The target was Nep1/mra1 from Anaeramoeba flamelloides.

Target sequence: MTTSMKRKRTRNKKNEKGVIVVLENASLETIKIDNRNELLNFDSHKKILAKKGEDISKARPDIVHLSLLALLDSPLNKSGKLRIYIHTQKNILIEVNPTIRLPRTFKRFAGLMVSLLNKRSIYVSESEEVLLRIINNPVTQYFPPKSKVYHCSYKSEKLVDLTDFIPIVQKNPTVYVIGAMPHGSLNIDWADETISVSEYSLSTQATCARLCFAYEKFFGIV

Starting nanobody, numbered sequentially along the chain: QVQLQESGGGLVQAGGSLRLSCAASGRTSSLYGMGWFRQAPGKEREFVATINLGGGSTYYTDSVKGRFTISRDNAKNTVYLQMNSLKPDDTAVYYCAALEEWLDYYGILHLYDYWGQGTQVTVSS

Predicted complex (target, then binder):
């Protein structure tokens, strides 16, 4: 892995009381169409793969794109209180630099992901600063000591109001695992608890935004 | 929408010079960057040079630094690539490309919104 990150990276190395979000089961993989690598996605590839008998309705990298925008654009992230990991369906683990300016349109995001999956790292073009990096599994090795891991799932019997929940749990470093998929549920056996953050079923993006806002209120970030 | 038209390609001897032009037309006020990529036969299209249309900063791939200069004519929405000390390895189709959003990772071809048709540059020994 490219290791030089020293030019502009000091914020997340301080002993800061922040929060970690892991986007799990993300659909990020390439497909080769006419000798070009593309990011596999339902809207672009459904007809071609249906002729081959393949159903790719779960190939939804747009969910990852929207969720990353919600996380990266949040005041929580801009204040240096958020770390983000993405774990894909193909067991690829991605570390996201909180300073990255993510493309706003899906077409550009897809191109960036193809480049990342091929080259394993994305750098600032004029420096050795890493913006995206494929790193070694498991993700748990990167958590601070004594971290508590919460899997966010609508189906959990433990419905919490985040505004009441966060003051109680923030005495430990806190990790939230959120599925980045359109349907289904995850079994996250390394999570300490599974919680629900709304009595309504929310998109991944909406769950990320709700979590960030609750932490912003807790930290007093406006 | 933006249209890009390259010109200035041709045959030149090694050590010679050539100037490529790329004229942009249409909604050019939306552009934040313009640049050049090239593709040799059997190879992938690769980044050559780009210019930030806001601040005028220029950037080059290592193999052309010191030999190629990208510049612009603000009045004509035109970007130039001055290629000096040409080598046979510079033989390629050169494509003009344009960006509607300036990002720190500007050497990734998938991020360019608009492309020209290409102009052939051939450097003979």
């Amino acid at each position: 892995m490219t290791t030089s990150m020293k030019r502009k990276r000091t914020r997340n190395k301080k002993n800061e009381k922040g929060v970690i979000v892991v986007l799990e089961n993300a659909s990020l993989e390439t497909i080769k169409i006419d000798n070009r690598n593309e990011l596999l996605n339902f809207d672009s590839h459904k007809k071609i793969l249906a002729k081959k008998g393949e159903d790719i309705s779960k190939a939804r990298p747009d969910i990852v794109h929207l969720s990353l925008l919600a996380l990266l654009d949040s005041p929580l992230n801009k204040s240096g209180k958020l770390r983000i990991y993405i774990h894909t369906q193909k067991n690829i683990l991605i570390e996201v630099n909180p300073t990255i300016r993510l493309p706003r349109t899906f077409k550009r995001f897809a191109g960036l992901m193809v480049s990342l999956l091929n080259k394993r790292s994305i750098y600032v073009s004029e420096s050795e600063e890493v913006l995206l990096r494929i790193i070694n599994n498991p993700v748990t090795q990167y958590f601070p000591p004594k971290s508590k891991v919460y899997h966010c799932s609508y189906k959990s019997e433990k419905l919490v109001d985040l505004t009441d929940f966060i003051p109680i749990v923030q005495k430990n470093p806190t990790v939230y695992v959120i599925g980045a998929m359109p349907h289904g549920s995850l079994n996250i056996d390394w999570a300490d608890e599974t919680i629900s953050v709304s009595e309504y079923s929310l998109s991944t993006q909406a769950t990320c935004a709700r979590l960030c806002f609750a932490y912003e209120k807790f930290f007093g970030i406006v | 929408q933006v249209q890009l038209q390259e010109s200035g390609g041709g045959l030149v001897q090694a050590g010679g010079s050539l100037r490529l032009s790329c004229a942009a037309s249409g909604r050019t006020s939306s552009l934040y960057g313009m640049g050049w990529f090239r593709q040799a036969p059997g190879k992938e299209r690769e980044f050559v040079a780009t210019i930030n249309l806001g601040g005028g900063s220029t950037y080059y791939t290592d193999s052309v630094k010191g030999r190629f200069t990208i510049s612009r004519d603000n009045a004509k929405n035109t970007v130039y690539l001055q290629m000096n000390s040409l080598k046979p390895d510079d033989t390629a189709v050169y494509y003009c490309a344009a960006l509607e959003e300036w990002l720190d990772y500007y050497g990734i071809l998938h991020l360019y919104d608009y492309w020209g048709q290409g102009t052939q540059v051939t450097v003979s020994s």

All structures and outcomes here were computed rather than measured, with the effect of each replacement inferred from a predicted complex.

The first candidate, L to F at position 111 in the binder's CDR3, produced looser predicted binding than the starting design, which remained the reference. The leucine had rested against the target's R108. With the larger ring, the complex could not be modelled reliably, so the cause was unclear.

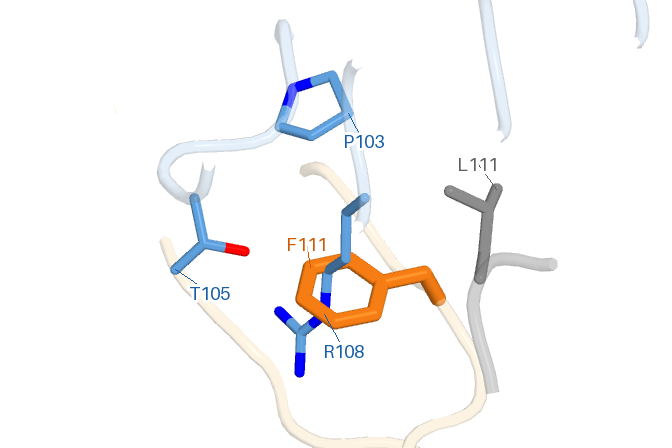
L to F at position 111, overlaid on the earlier pose, with the old side chain gray, the new one orange and target P103, T105 and R108 blue. Dashes in these pictures mark polar contacts in a single prediction; the text follows the consensus of the predictions, so the two can differ.

When the binder carried L to I at position 103, its predicted affinity fell. This CDR3 leucine had lain against target R101 and P103, and the isoleucine gave no dependable pose. Branching closer to the backbone may have spoiled the fit despite the unchanged size.

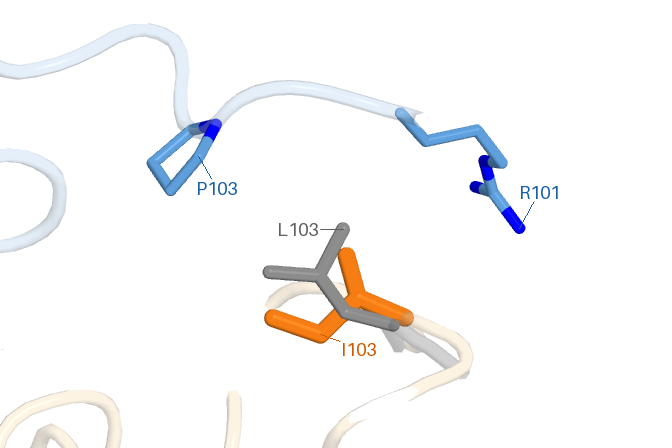
L to I at position 103, beside target R101 and P103.

With Y to W at position 105, the binder was predicted to bind worse. The CDR3 tyrosine had sat among target I100, L112, I122 and L131 while hydrogen bonding to the backbone of target R101. The tryptophan variant's placement was uncertain, but a bulkier ring without the hydroxyl would plausibly struggle to do both jobs.

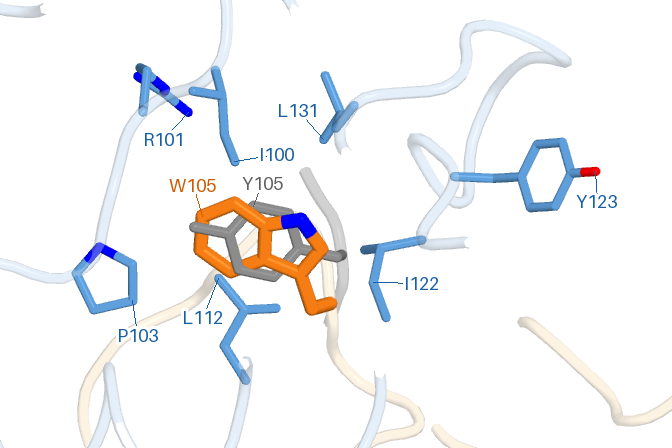
Y to W at position 105, among target I100, R101, L112, I122 and L131.

The predicted outcome of Y to N at position 106, also in CDR3, was a loss. The tyrosine had touched and hydrogen bonded to target S125 and E126, reaching S125 through its own backbone. Asparagine left no trustworthy model to show what had happened to those contacts.

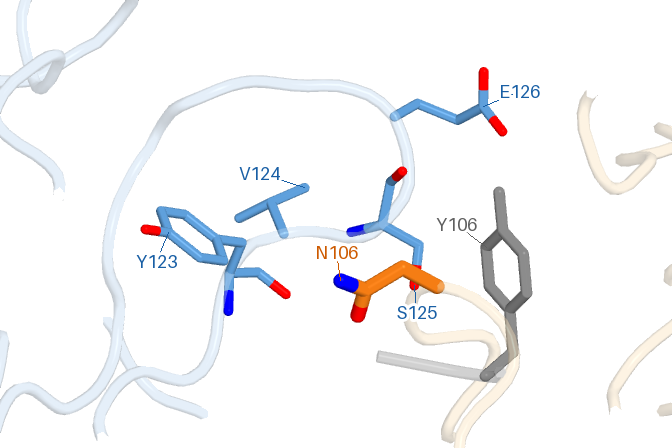
Y to N at position 106, overlaid on the earlier pose near target S125 and E126.

H to S at position 110 produced tighter predicted binding and became the reference. The CDR3 histidine had leaned on G111 in a target helix, whereas serine hydrogen bonded to the backbone of target R108, suggesting that a small polar group suited this surface. Elsewhere, binder E44, Y59 and W102 gained contacts with target R36, S125 and R101, respectively. Binder Y106 lost its backbone bond to S125, and binder I108 left target I122.

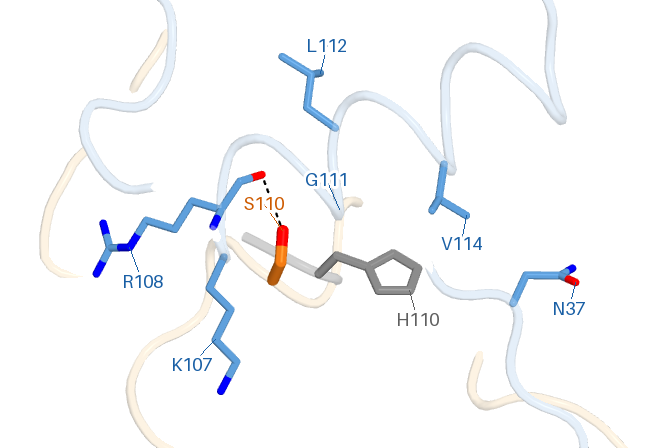
H to S at position 110, near target K107, R108 and G111.

When the serine-bearing reference was given L to F at position 111, predicted affinity fell. The phenylalanine kept leucine's contact with target R108 and reached target P103, but binder L103 lost touch with target R101. The extra bulk may have come at the expense of nearby packing.

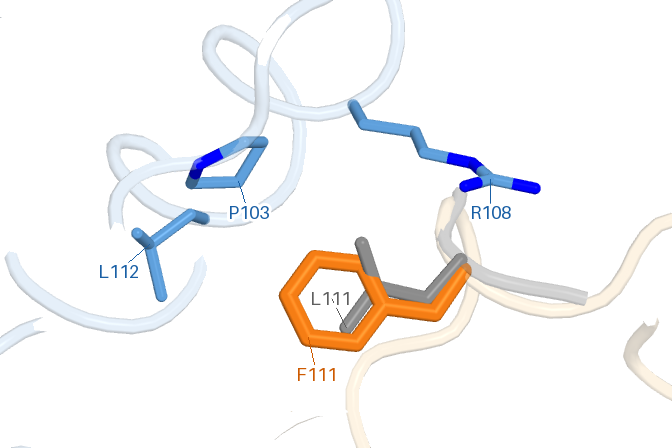
L to F at position 111, with target P103, R108 and L112.

With Y to P at position 106, the binder was predicted to bind better, and the proline was carried forward. By then the tyrosine had only been resting on target S125, and proline did the same, while binder I108 lost contact with target G111 and S115. The contacts did not explain the gain, though proline may have stiffened the loop in a useful shape.

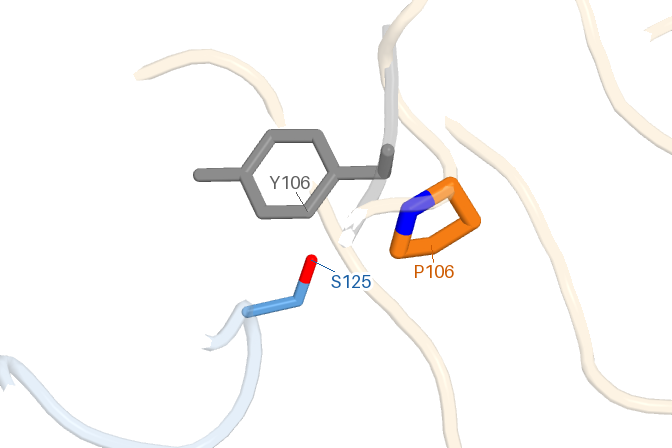
Y to P at position 106, beside target S125.

For Y to A at position 59 in CDR2, the computed outcome was an improvement, making this candidate the reference. Tyrosine had covered target S125 and E126, while alanine touched only E126. Removing the ring perhaps let neighbours approach that glutamate, since binder Y60 gained a backbone hydrogen bond to it and binder K65 a salt bridge. Binder E101 also paired with target R101, although binder D104 lost one of its backbone bonds to S125.

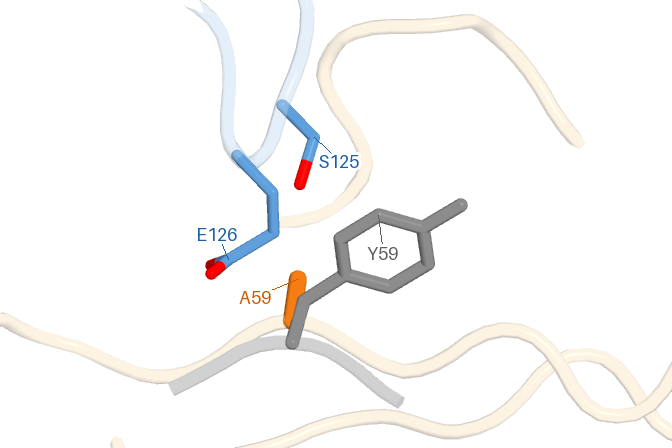
Y to A at position 59, beside target S125 and E126.

D to E at position 113 in CDR3 gave looser predicted binding than the reference and was dropped. Both acids formed a salt bridge with target R108, but with glutamate present, binder E101 lost its own bridge to that arginine. The longer side chain may have disturbed the arrangement of charges.

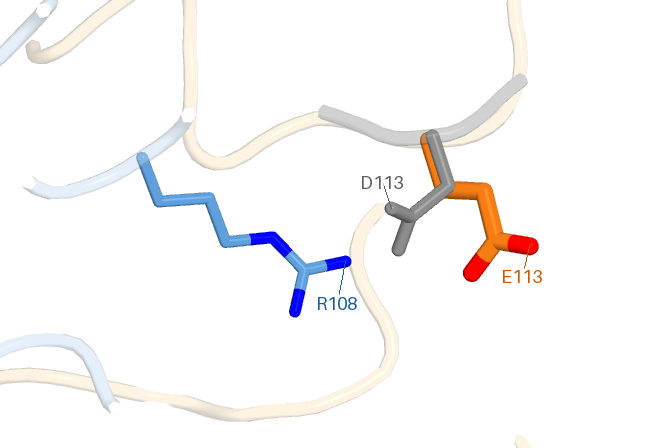
D to E at position 113, facing target R108.

When the binder carried D to L at position 104, its predicted affinity fell sharply. This CDR3 aspartate had touched target V124 and bonded backbone to backbone with target S125, and the leucine variant could not be placed with confidence. Leucine has the same backbone groups, so the aspartate side chain may have helped hold the loop in position.

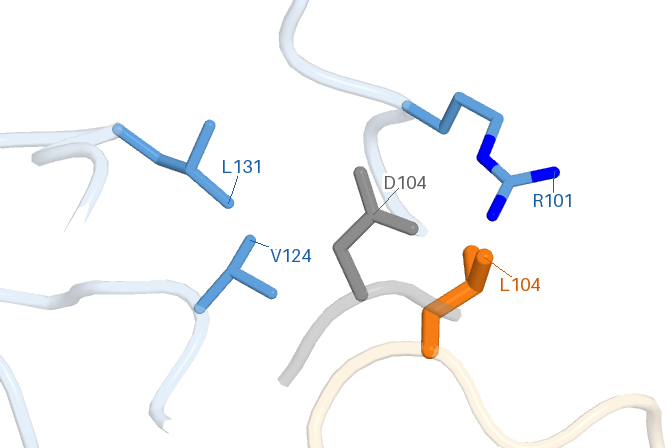
D to L at position 104, near target R101, V124 and L131.

With P to V at position 106, the binder was predicted to bind far worse, and proline stayed. Proline had rested on target S125. Valine made a backbone hydrogen bond to that serine, binder D104 gained one too, and binder Y105 picked up contact with target R101. These additions did not explain the loss, which again hinted that proline's restraint on the loop mattered more.

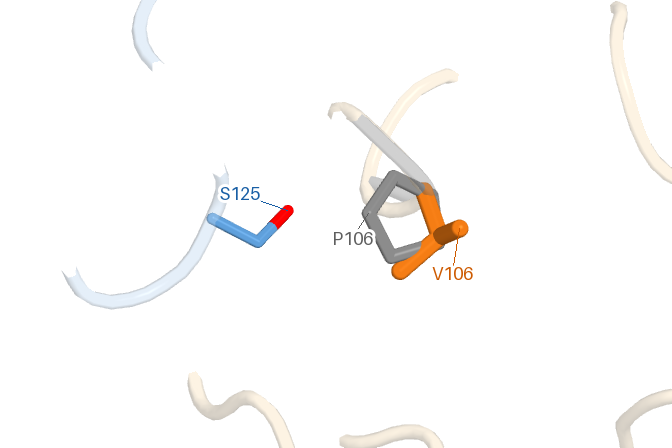
P to V at position 106, beside target S125.

The next candidate combined D to Q at position 104, Y to K at position 105, I to S at position 108 and S to F at position 110, and the predicted outcome was a large loss. In the reference, these CDR3 residues had engaged target V124 and S125, the hydrophobic patch around I122, L112, and R108, respectively. No reliable pose emerged. Putting a charge into the hydrophobic patch was a plausible culprit, but no single replacement could be blamed.

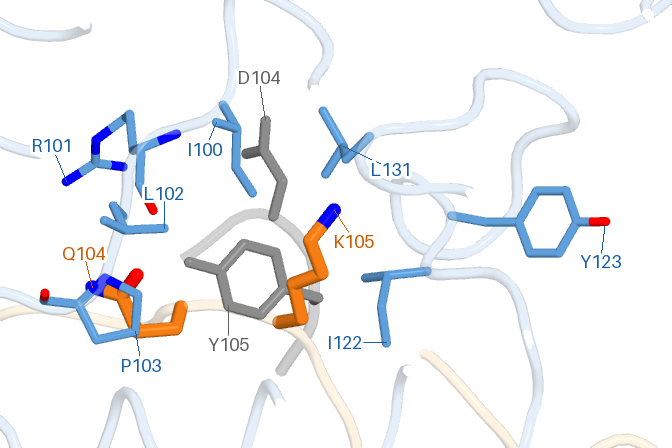
Y to K at position 105 and D to Q at position 104, overlaid on the earlier pose near target I100, R101, I122 and L131.

S to G at position 110 produced looser predicted binding and was not kept. Serine had touched target R108 and hydrogen bonded to its backbone, whereas glycine only grazed target K107, R108 and G111. Binder I108 gained target S115 and I122, while binder Y105 lost target P103. Smallness alone seemed insufficient here without a group able to bond to the helix.

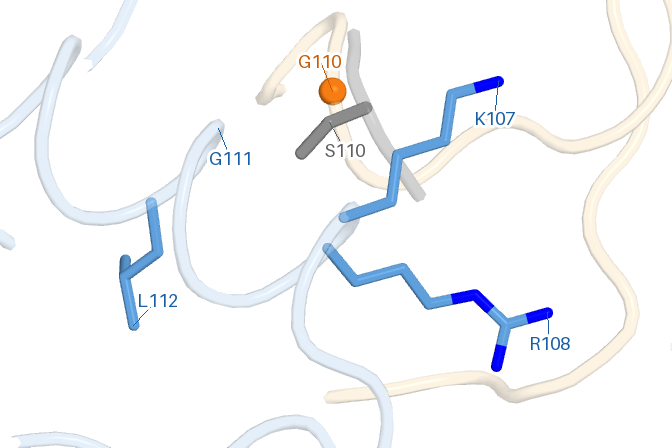
S to G at position 110, near target K107, R108 and G111.

When the binder carried Y to D at position 32, G to S at position 55, S to N at position 110 and L to F at position 111, its predicted affinity rose, and all four entered the reference. Positions 32 in CDR1 and 55 in CDR2 made no persistent target contact before or after. Asparagine exchanged serine's contacts with target R108 for a hydrogen bond to the backbone of target K107 and contact with G111. Phenylalanine kept target R108 and added P103. Binder I108 regained target G111, while binder E101 lost its bridge to R108 and binder Y105 lost P103. Phenylalanine alone had fared worse in earlier backgrounds, so its effect may have depended on context, but none of the four could be credited individually.

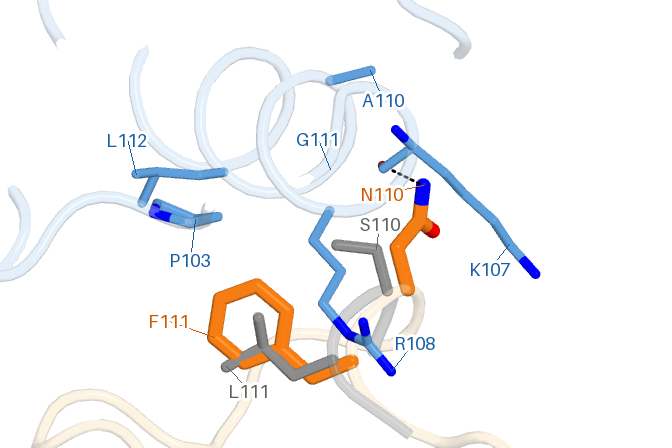
S to N at position 110 and L to F at position 111, with target P103, K107, R108 and G111.

With F to G at position 111, the binder was predicted to bind far worse than the reference. The ring had spanned target P103 and R108, whereas glycine scarcely reached R108. Binder Y105 recovered target P103, but binder Y60 lost its bond to target E126. The position appeared to need a substantial side chain.

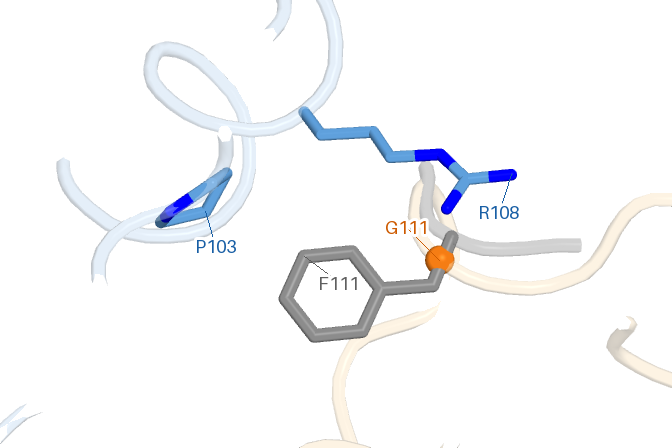
F to G at position 111, beside target P103 and R108.

The best design was therefore the one carrying D32, S55, A59, P106, N110 and F111. It had a confidently modelled interface and was predicted to bind far better than the start.

Final sequence: QVQLQESGGGLVQAGGSLRLSCAASGRTSSLDGMGWFRQAPGKEREFVATINLGSGSTAYTDSVKGRFTISRDNAKNTVYLQMNSLKPDDTAVYYCAALEEWLDYPGILNFYDYWGQGTQVTVSS

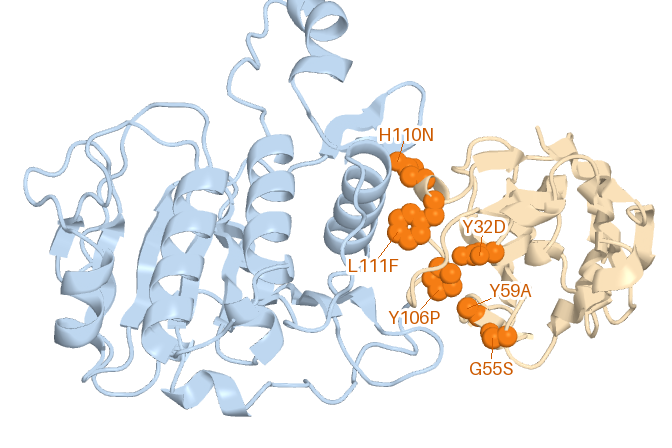
The final complex, with the target pale blue, the binder pale orange and the side chains that differ from the start as orange spheres.

The predictions favored an interface carried mainly by CDR3. At its centre, binder Y105 covered target I100, L112, I122 and L131 and bonded to the R101 backbone. It was supported by leucine at 103 against target R101 and P103, aspartate at 104 along the S125 backbone, and proline at 106. Along the target helix, the models retained isoleucine at binder position 108 and preferred a small hydrogen-bonding residue at 110, a sizeable hydrophobic one at 111, and aspartate at 113 for target R108. Outside CDR3, alanine at 59 accompanied a backbone bond from binder Y60 to target E126, and framework E44 engaged target R36 and N37.

On these predictions, the things to avoid were glycine at binder positions 110 or 111, leucine at 104, and asparagine or valine at 106. Even conservative replacements at 103, 105 and 113 were disfavored, and phenylalanine at 111 came out ahead of leucine only in company with other changes.